The target is a quinolone resistance protein from Listeria.

Target sequence: MIDHSRFQNTYFENRFYPRIELSDVSFEKSDLSNLTLYSSSVHRVTFSDCKLTGIDFSETVFQNVTFQNCRLNLAGFNFSRFKSVAFTDCDLSGAEFDGTEFKQFMFTRCNLDECLFANTSLLGLDFTDSTFNKITATVPALKGLKVNREQALSLSTILGIIIEE

Starting minibinder sequence: PPRPPRITLVRDPDGNPVIIVEVDDDDDDDDLEEVLVAFIDPEGHVVIRYRVADPDVALSLEEMAELAAMLREAAQ

All structures and outcomes here are computed predictions, and none has been confirmed by experiment.

## Variant 1

His45Gln/Met64Ile ranks worse than the starting design. The binder's His45, on strand 4, rests against target His4 and Arg6, while Met64, on the helix, lies against target Phe7 and Phe12. The shorter, branched isoleucine may not reach those rings, but the variant has no reliable placement on the target, and neither mutation can be singled out.

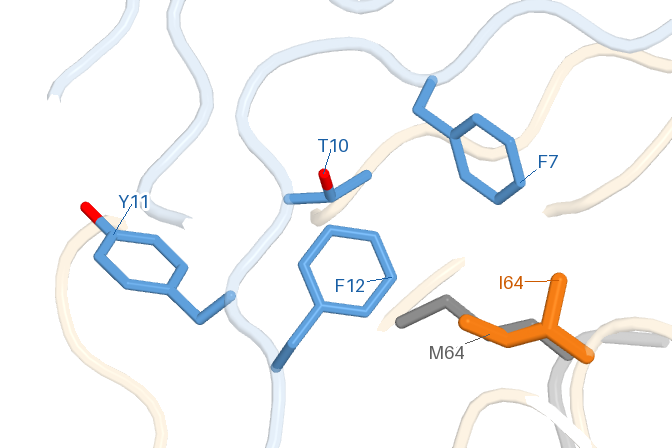
Met64Ile near target Phe7 and Phe12, with the old side chain gray, the new one orange and target residues blue. In every panel, a dashed line is a polar contact in that particular model; only those that persist from model to model count as bonds in the text.

## Variant 2

His45Ser/Arg72Asn is predicted to be harmful. Serine offers little of the surface that His45 presents to target His4 and Arg6. Asparagine lacks the charge and reach with which the helix's Arg72 forms a salt bridge to target Asp3 and hydrogen bonds to the nearby backbone. Either loss could matter, although the modelled complex is too uncertain to tell.

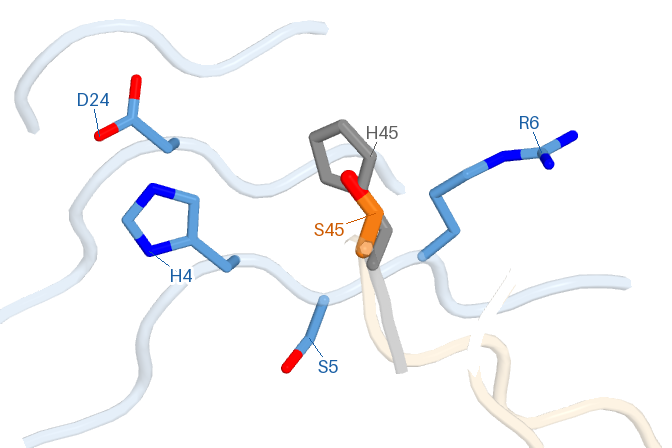
His45Ser beside target His4, Ser5, Arg6 and Asp24.

## Variant 3

With Ala53Asp, computed binding goes up. This binder loop position only grazes target Tyr11 as alanine, whereas aspartate accepts a hydrogen bond from target Asn9. The binder's Tyr50 also gains a backbone hydrogen bond with Asn9, and its Ala58 meets target Phe12, suggesting that the loop settles more closely. This variant becomes the template for further mutations.

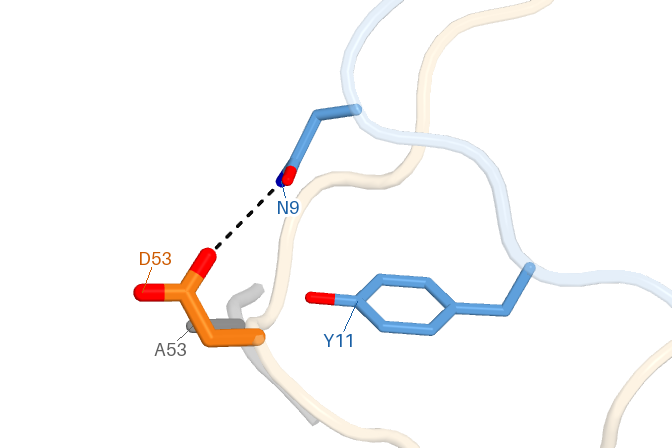
Ala53Asp with target Asn9 and Tyr11.

## Variant 4

Arg49Phe/Glu62Gln ranks far worse. In the template, Arg49 on strand 4 lies along target Gln8 and hydrogen bonds to it, and Glu62 on the helix pairs with target Arg15 and touches Tyr17. Phenylalanine cannot make that hydrogen bond, and glutamine cannot make the salt bridge. These are plausible costs, but no dependable binding mode emerges to confirm them.

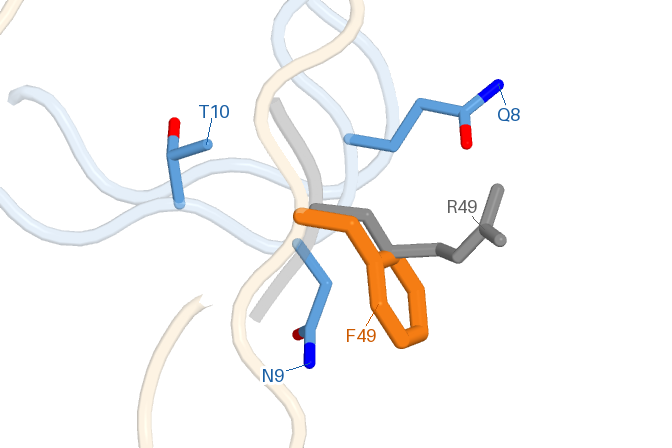
Arg49Phe near target Gln8, Asn9 and Thr10.

## Variant 5

Tyr50Met is expected to give a weaker binder. Methionine keeps strand 4's backbone pairing with target Gln8 and still touches Asn9, Thr10 and Tyr11, but the hydrogen bonds to Asn9 and the Tyr11 backbone disappear. The binder's Asp54 and Pro55 also let go of Tyr11, although Leu59 gains backbone pairing with it. The tyrosine seems to help position the loop in this template.

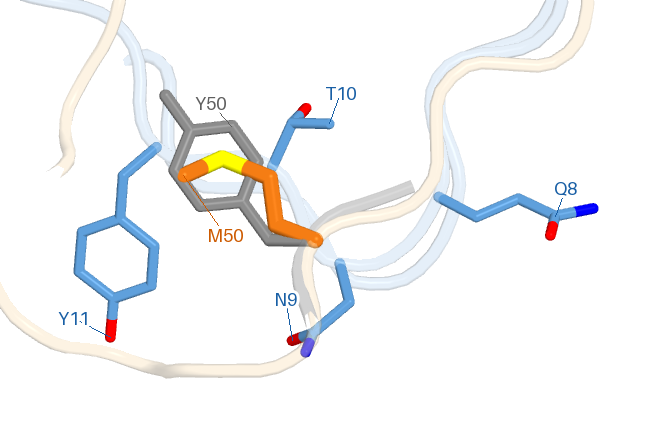
Tyr50Met alongside target Gln8, Asn9, Thr10 and Tyr11.

## Variant 6

Computed binding drops sharply with Asp53Leu/Leu61Gln, and the binder's position becomes uncertain. Leucine at 53 cannot keep the hydrogen bond to target Asn9. Leu61, on the helix, sits among target Ile2, Phe12 and Tyr17, a largely nonpolar patch that probably suits an amide poorly. The share of each mutation is unknown.

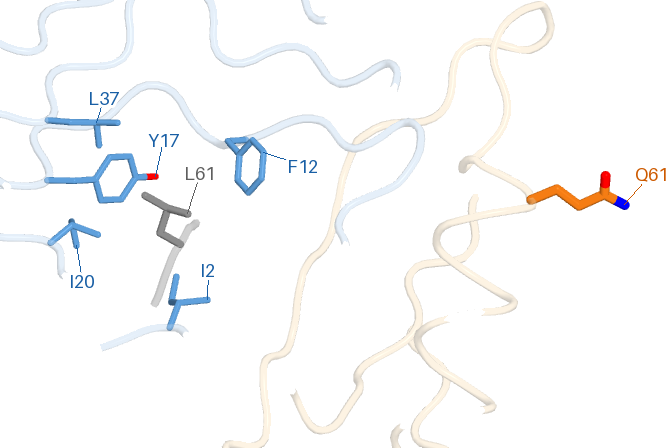
Leu61Gln, overlaid on the earlier design's pose, among target Ile2, Phe12, Tyr17, Ile20 and Leu37.

## Variant 7

Pro1Met/His45Tyr ranks better and becomes the template. The binder's first residue has no lasting contact with the target in either form. Tyr45 keeps the contacts with target His4 and Arg6 and adds Ser5, while binder Leu61 picks up target Ile20 and Ser60 leaves target Arg15. Broader coverage by the larger ring is the likelier explanation, though it is not tested alone.

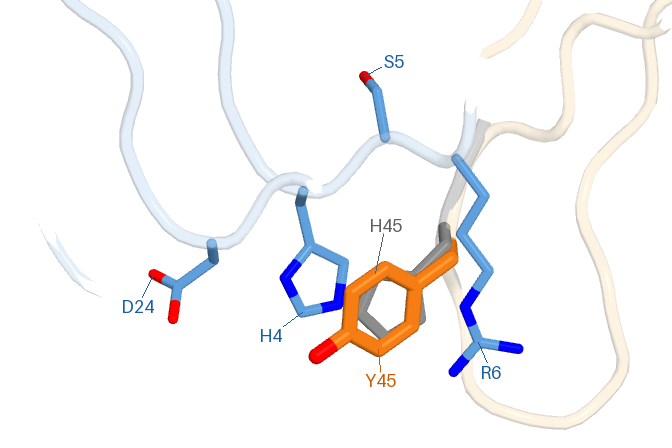
His45Tyr with target His4, Ser5, Arg6 and Asp24.

## Variant 8

Met64Tyr/Ala68Arg is predicted to be helpful, and both helix mutations are carried forward. Tyr64 keeps target Phe7, trades Phe12 for Ile2 and Ser5, and hydrogen bonds to Ser5. Arg68 forms a salt bridge with target Asp3, where alanine had no steady partner. Either or both could account for the gain.

Neighboring contacts shift too. The binder's Leu59 now nestles against target Phe7 and Thr10 and pairs with the Tyr11 backbone, while Tyr50 releases target Tyr11 and Leu61 releases Phe12.

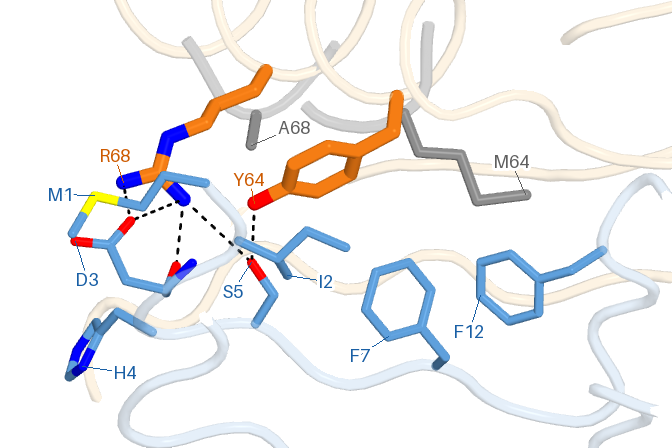
Met64Tyr/Ala68Arg with target Ile2, Asp3, Ser5, Phe7 and Phe12.

## Variant 9

Asp31Glu leaves computed binding essentially unchanged. Neither residue engages the target from this binder loop, and the charge is conserved, so little effect would be expected. The template keeps Asp31.

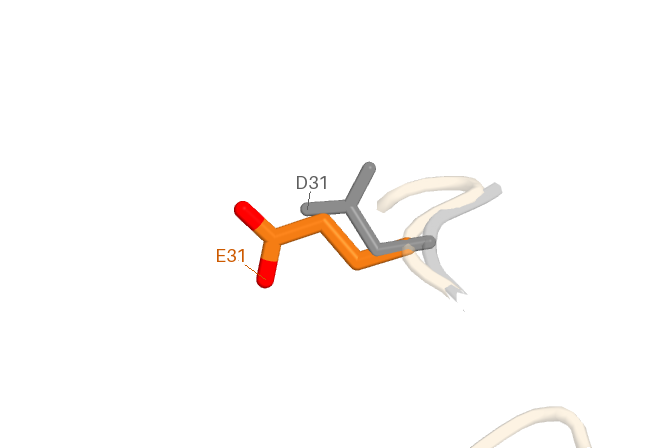
Asp31Glu, with no target residue close enough to be drawn.

## Variant 10

Asp29Pro/Tyr50Met is predicted to be harmless but brings no gain, and is not kept. Binder loop position 29 stays clear of the target. Met50 retains the backbone hydrogen bonds with target Gln8 and Asn9 and the contact with Thr10, but no longer rests against Asn9. The binder's Ile48 replaces Leu59 against Thr10.

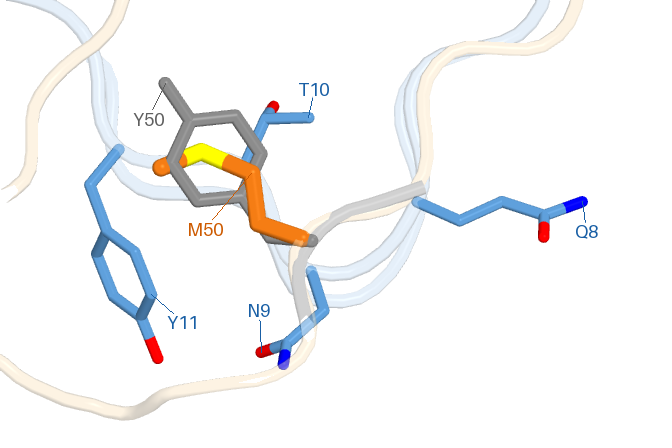
Tyr50Met beside target Gln8, Asn9, Thr10 and Tyr11.

## Variant 11

Tyr50Met alone ranks level with the template, which stays unchanged. Methionine preserves the pairing with target Gln8 and the contact with Thr10 while giving up Asn9. The same mutation ranks worse in variant 5, where Tyr50 holds target Tyr11. That contact is already absent here, and binder Leu59 pairs with Tyr11, which may explain why the ring is now dispensable.

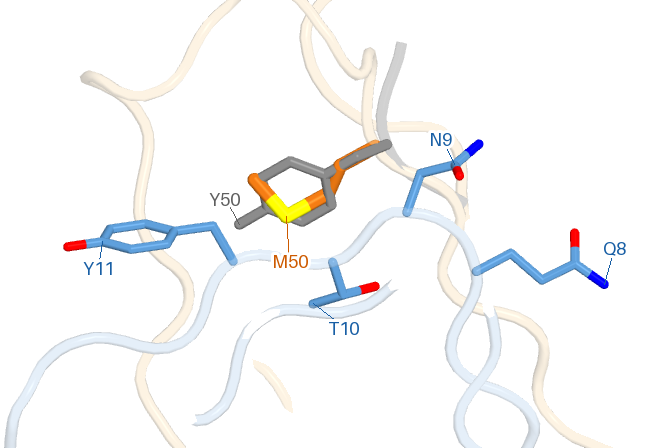
Tyr50Met with target residues Gln8 through Tyr11.

## Variant 12

Glu43Asp/Arg49Lys makes no appreciable difference to the ranking and is not adopted. From its binder loop, Asp43 maintains glutamate's salt bridge with target Arg6. Lys49 still lies along target Gln8 but loses the hydrogen bond. That bond therefore appears unnecessary, at least with a long, positive side chain in place.

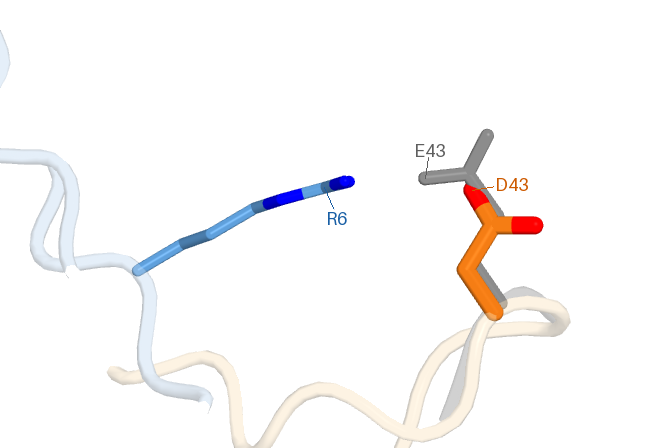
Glu43Asp next to target Arg6.

## Variant 13

Tyr45Trp/Val46Ile is expected to be a much weaker binder. Both strand 4 residues grow and gain contacts: Trp45 reaches target Asp24, and Ile46 touches Ser5 while keeping its backbone pairing with His4 and Arg6. However, binder Leu59 loses target Phe7, Thr10 and Phe12, even as Tyr50, Ala58 and Ser60 pick up contacts nearby. The added bulk may shift the binder enough to unseat Leu59.

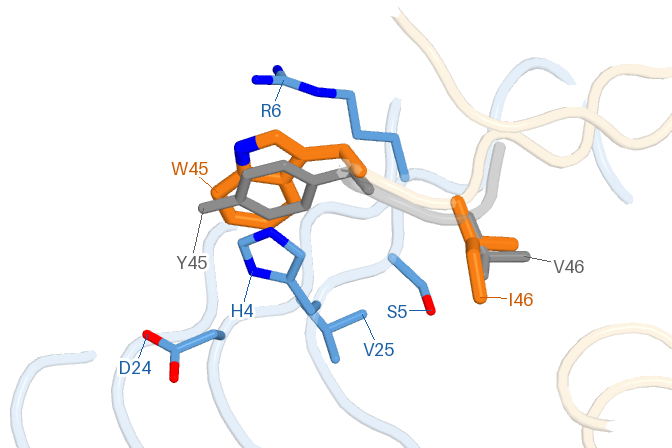
Tyr45Trp/Val46Ile with target His4, Ser5, Arg6, Asp24 and Val25.

## Variant 14

Glu43Tyr/Leu59Thr lowers computed binding substantially. Tyr43 exchanges the salt bridge with target Arg6 for a backbone hydrogen bond with His4. Thr59 keeps the backbone pairing with target Tyr11 and Glu13 but loses leucine's side-chain contacts with Phe7, Thr10 and Phe12, and binder Pro55 leaves Tyr11. Threonine is probably too short and polar for this site, though the lost charge may contribute.

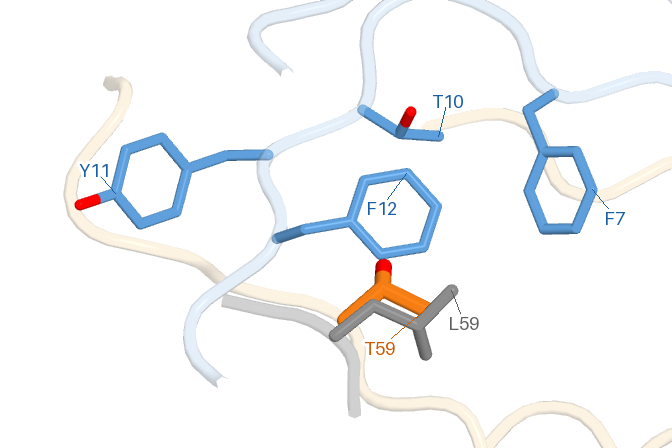
Leu59Thr among target Phe7, Thr10, Tyr11 and Phe12.

## Variant 15

Val57Gly ranks worse. The binder's valine only brushes target Tyr11 and glycine makes no steady contact, while Tyr45 gains target Asp24 and Ala58 gains Phe12. These contacts do not explain the decline. Glycine may make the loop leading to Leu59 too flexible.

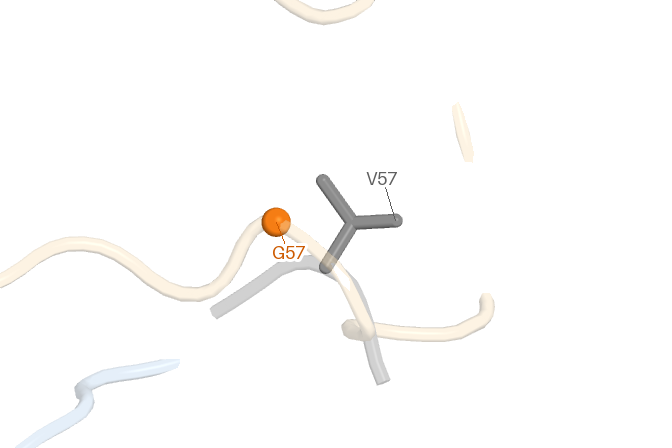
Val57Gly, with no target residue near enough to be shown.

## Variant 16

Computed binding goes down with Glu43His/Ala58Phe. His43 loses the salt bridge to target Arg6 and finds no replacement. In the loop before the helix, Phe58 adds target Phe12 to alanine's contacts with Tyr11 and Glu13, and binder Ile48 and Tyr50 gain contacts with target Thr10 and Tyr11, respectively. As in variant 14, removing the acid at 43 accompanies a decline, but the bulkier Phe58 could also be responsible.

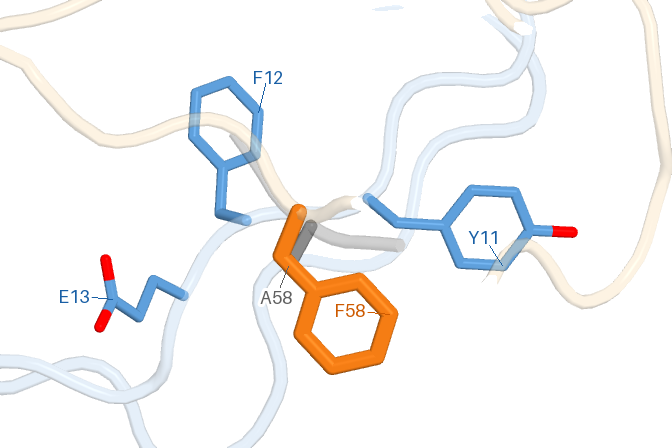
Ala58Phe against target Tyr11, Phe12 and Glu13.

## Variant 17

Tyr45Ser/Ala58Glu is predicted to be very harmful, leaving no convincing arrangement of the complex. Serine removes the ring that covers target His4, Ser5 and Arg6, and Glu58 would bring a negative charge close to target Glu13. Both seem unfavorable, but their effects cannot be separated.

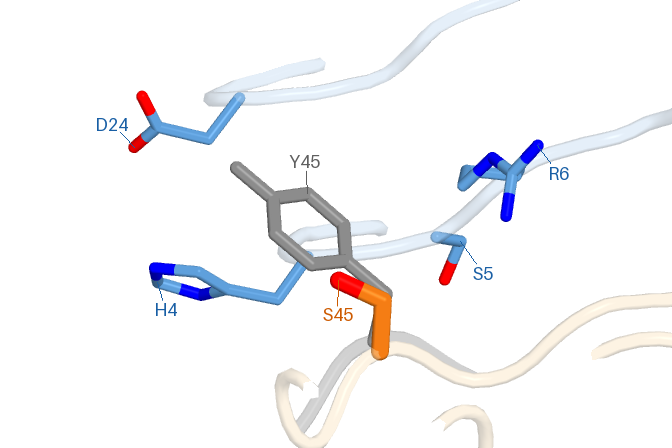
Tyr45Ser near target His4, Ser5, Arg6 and Asp24.

## Variant 18

Arg49Tyr/Pro55Ile ranks far below the template. Tyr49 touches target Gln8 without a hydrogen bond, Ile55 keeps proline's contact with target Tyr11, and binder Asp53 regains its bond to target Asn9. The contacts explain little, since Lys49 loses the same hydrogen bond without a net penalty. Losing the positive charge at 49 or proline's restraint on the loop may matter more.

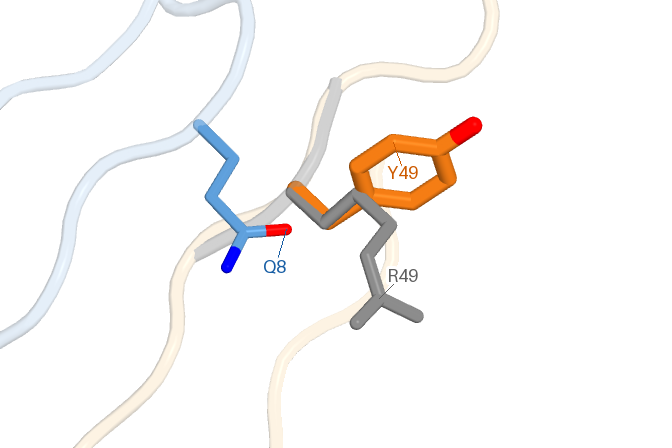
Arg49Tyr beside target Gln8.

## The resulting design

The best design is variant 8, which carries Pro1Met/His45Tyr/Ala53Asp/Met64Tyr/Ala68Arg. It ranks far better than the start, and its interface is predicted with confidence.

Final sequence: MPRPPRITLVRDPDGNPVIIVEVDDDDDDDDLEEVLVAFIDPEGYVVIRYRVDDPDVALSLEEYAELRAMLREAAQ

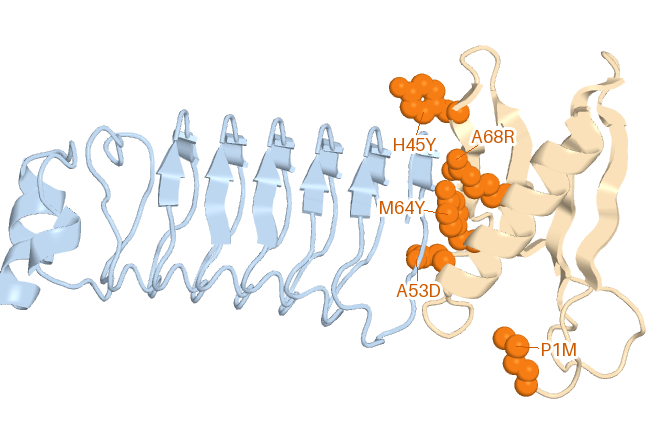
The final complex, with the target pale blue, the binder pale orange and side chains that differ from the start as orange spheres.

The predictions favor a binder that pairs backbone to backbone with the target's N-terminal segment: Val46, Ile48 and Tyr50 along target His4 to Asn9, then Leu59 along target Tyr11 and Glu13. Around this frame they favor nonpolar side chains at 59 and 61, covering target Phe7, Phe12, Ile2, Tyr17 and Ile20. They also favor tyrosines at 45, over target His4 to Arg6, and at 64, against Ile2, Ser5 and Phe7.

The favored charges complement the target's, with binder Asp41 and an acid at 43 facing Arg6, and Arg68 facing Asp3. Binder position 49 accepts arginine or lysine beside target Gln8, and 50 accepts methionine in the final setting. Asp53 helps when introduced, although its bond to target Asn9 does not persist.

The predictions disfavor glycine at binder position 57. From combined mutations, and so less certainly, they also disfavor polar residues at 59 or 61, serine at 45, extra bulk at Tyr45 and Val46, aromatics at 49, losing the acid at 43, and large or acidic residues at 58. Added contacts alone are a poor guide, especially when they come at the expense of Leu59's fit against the target's phenylalanines.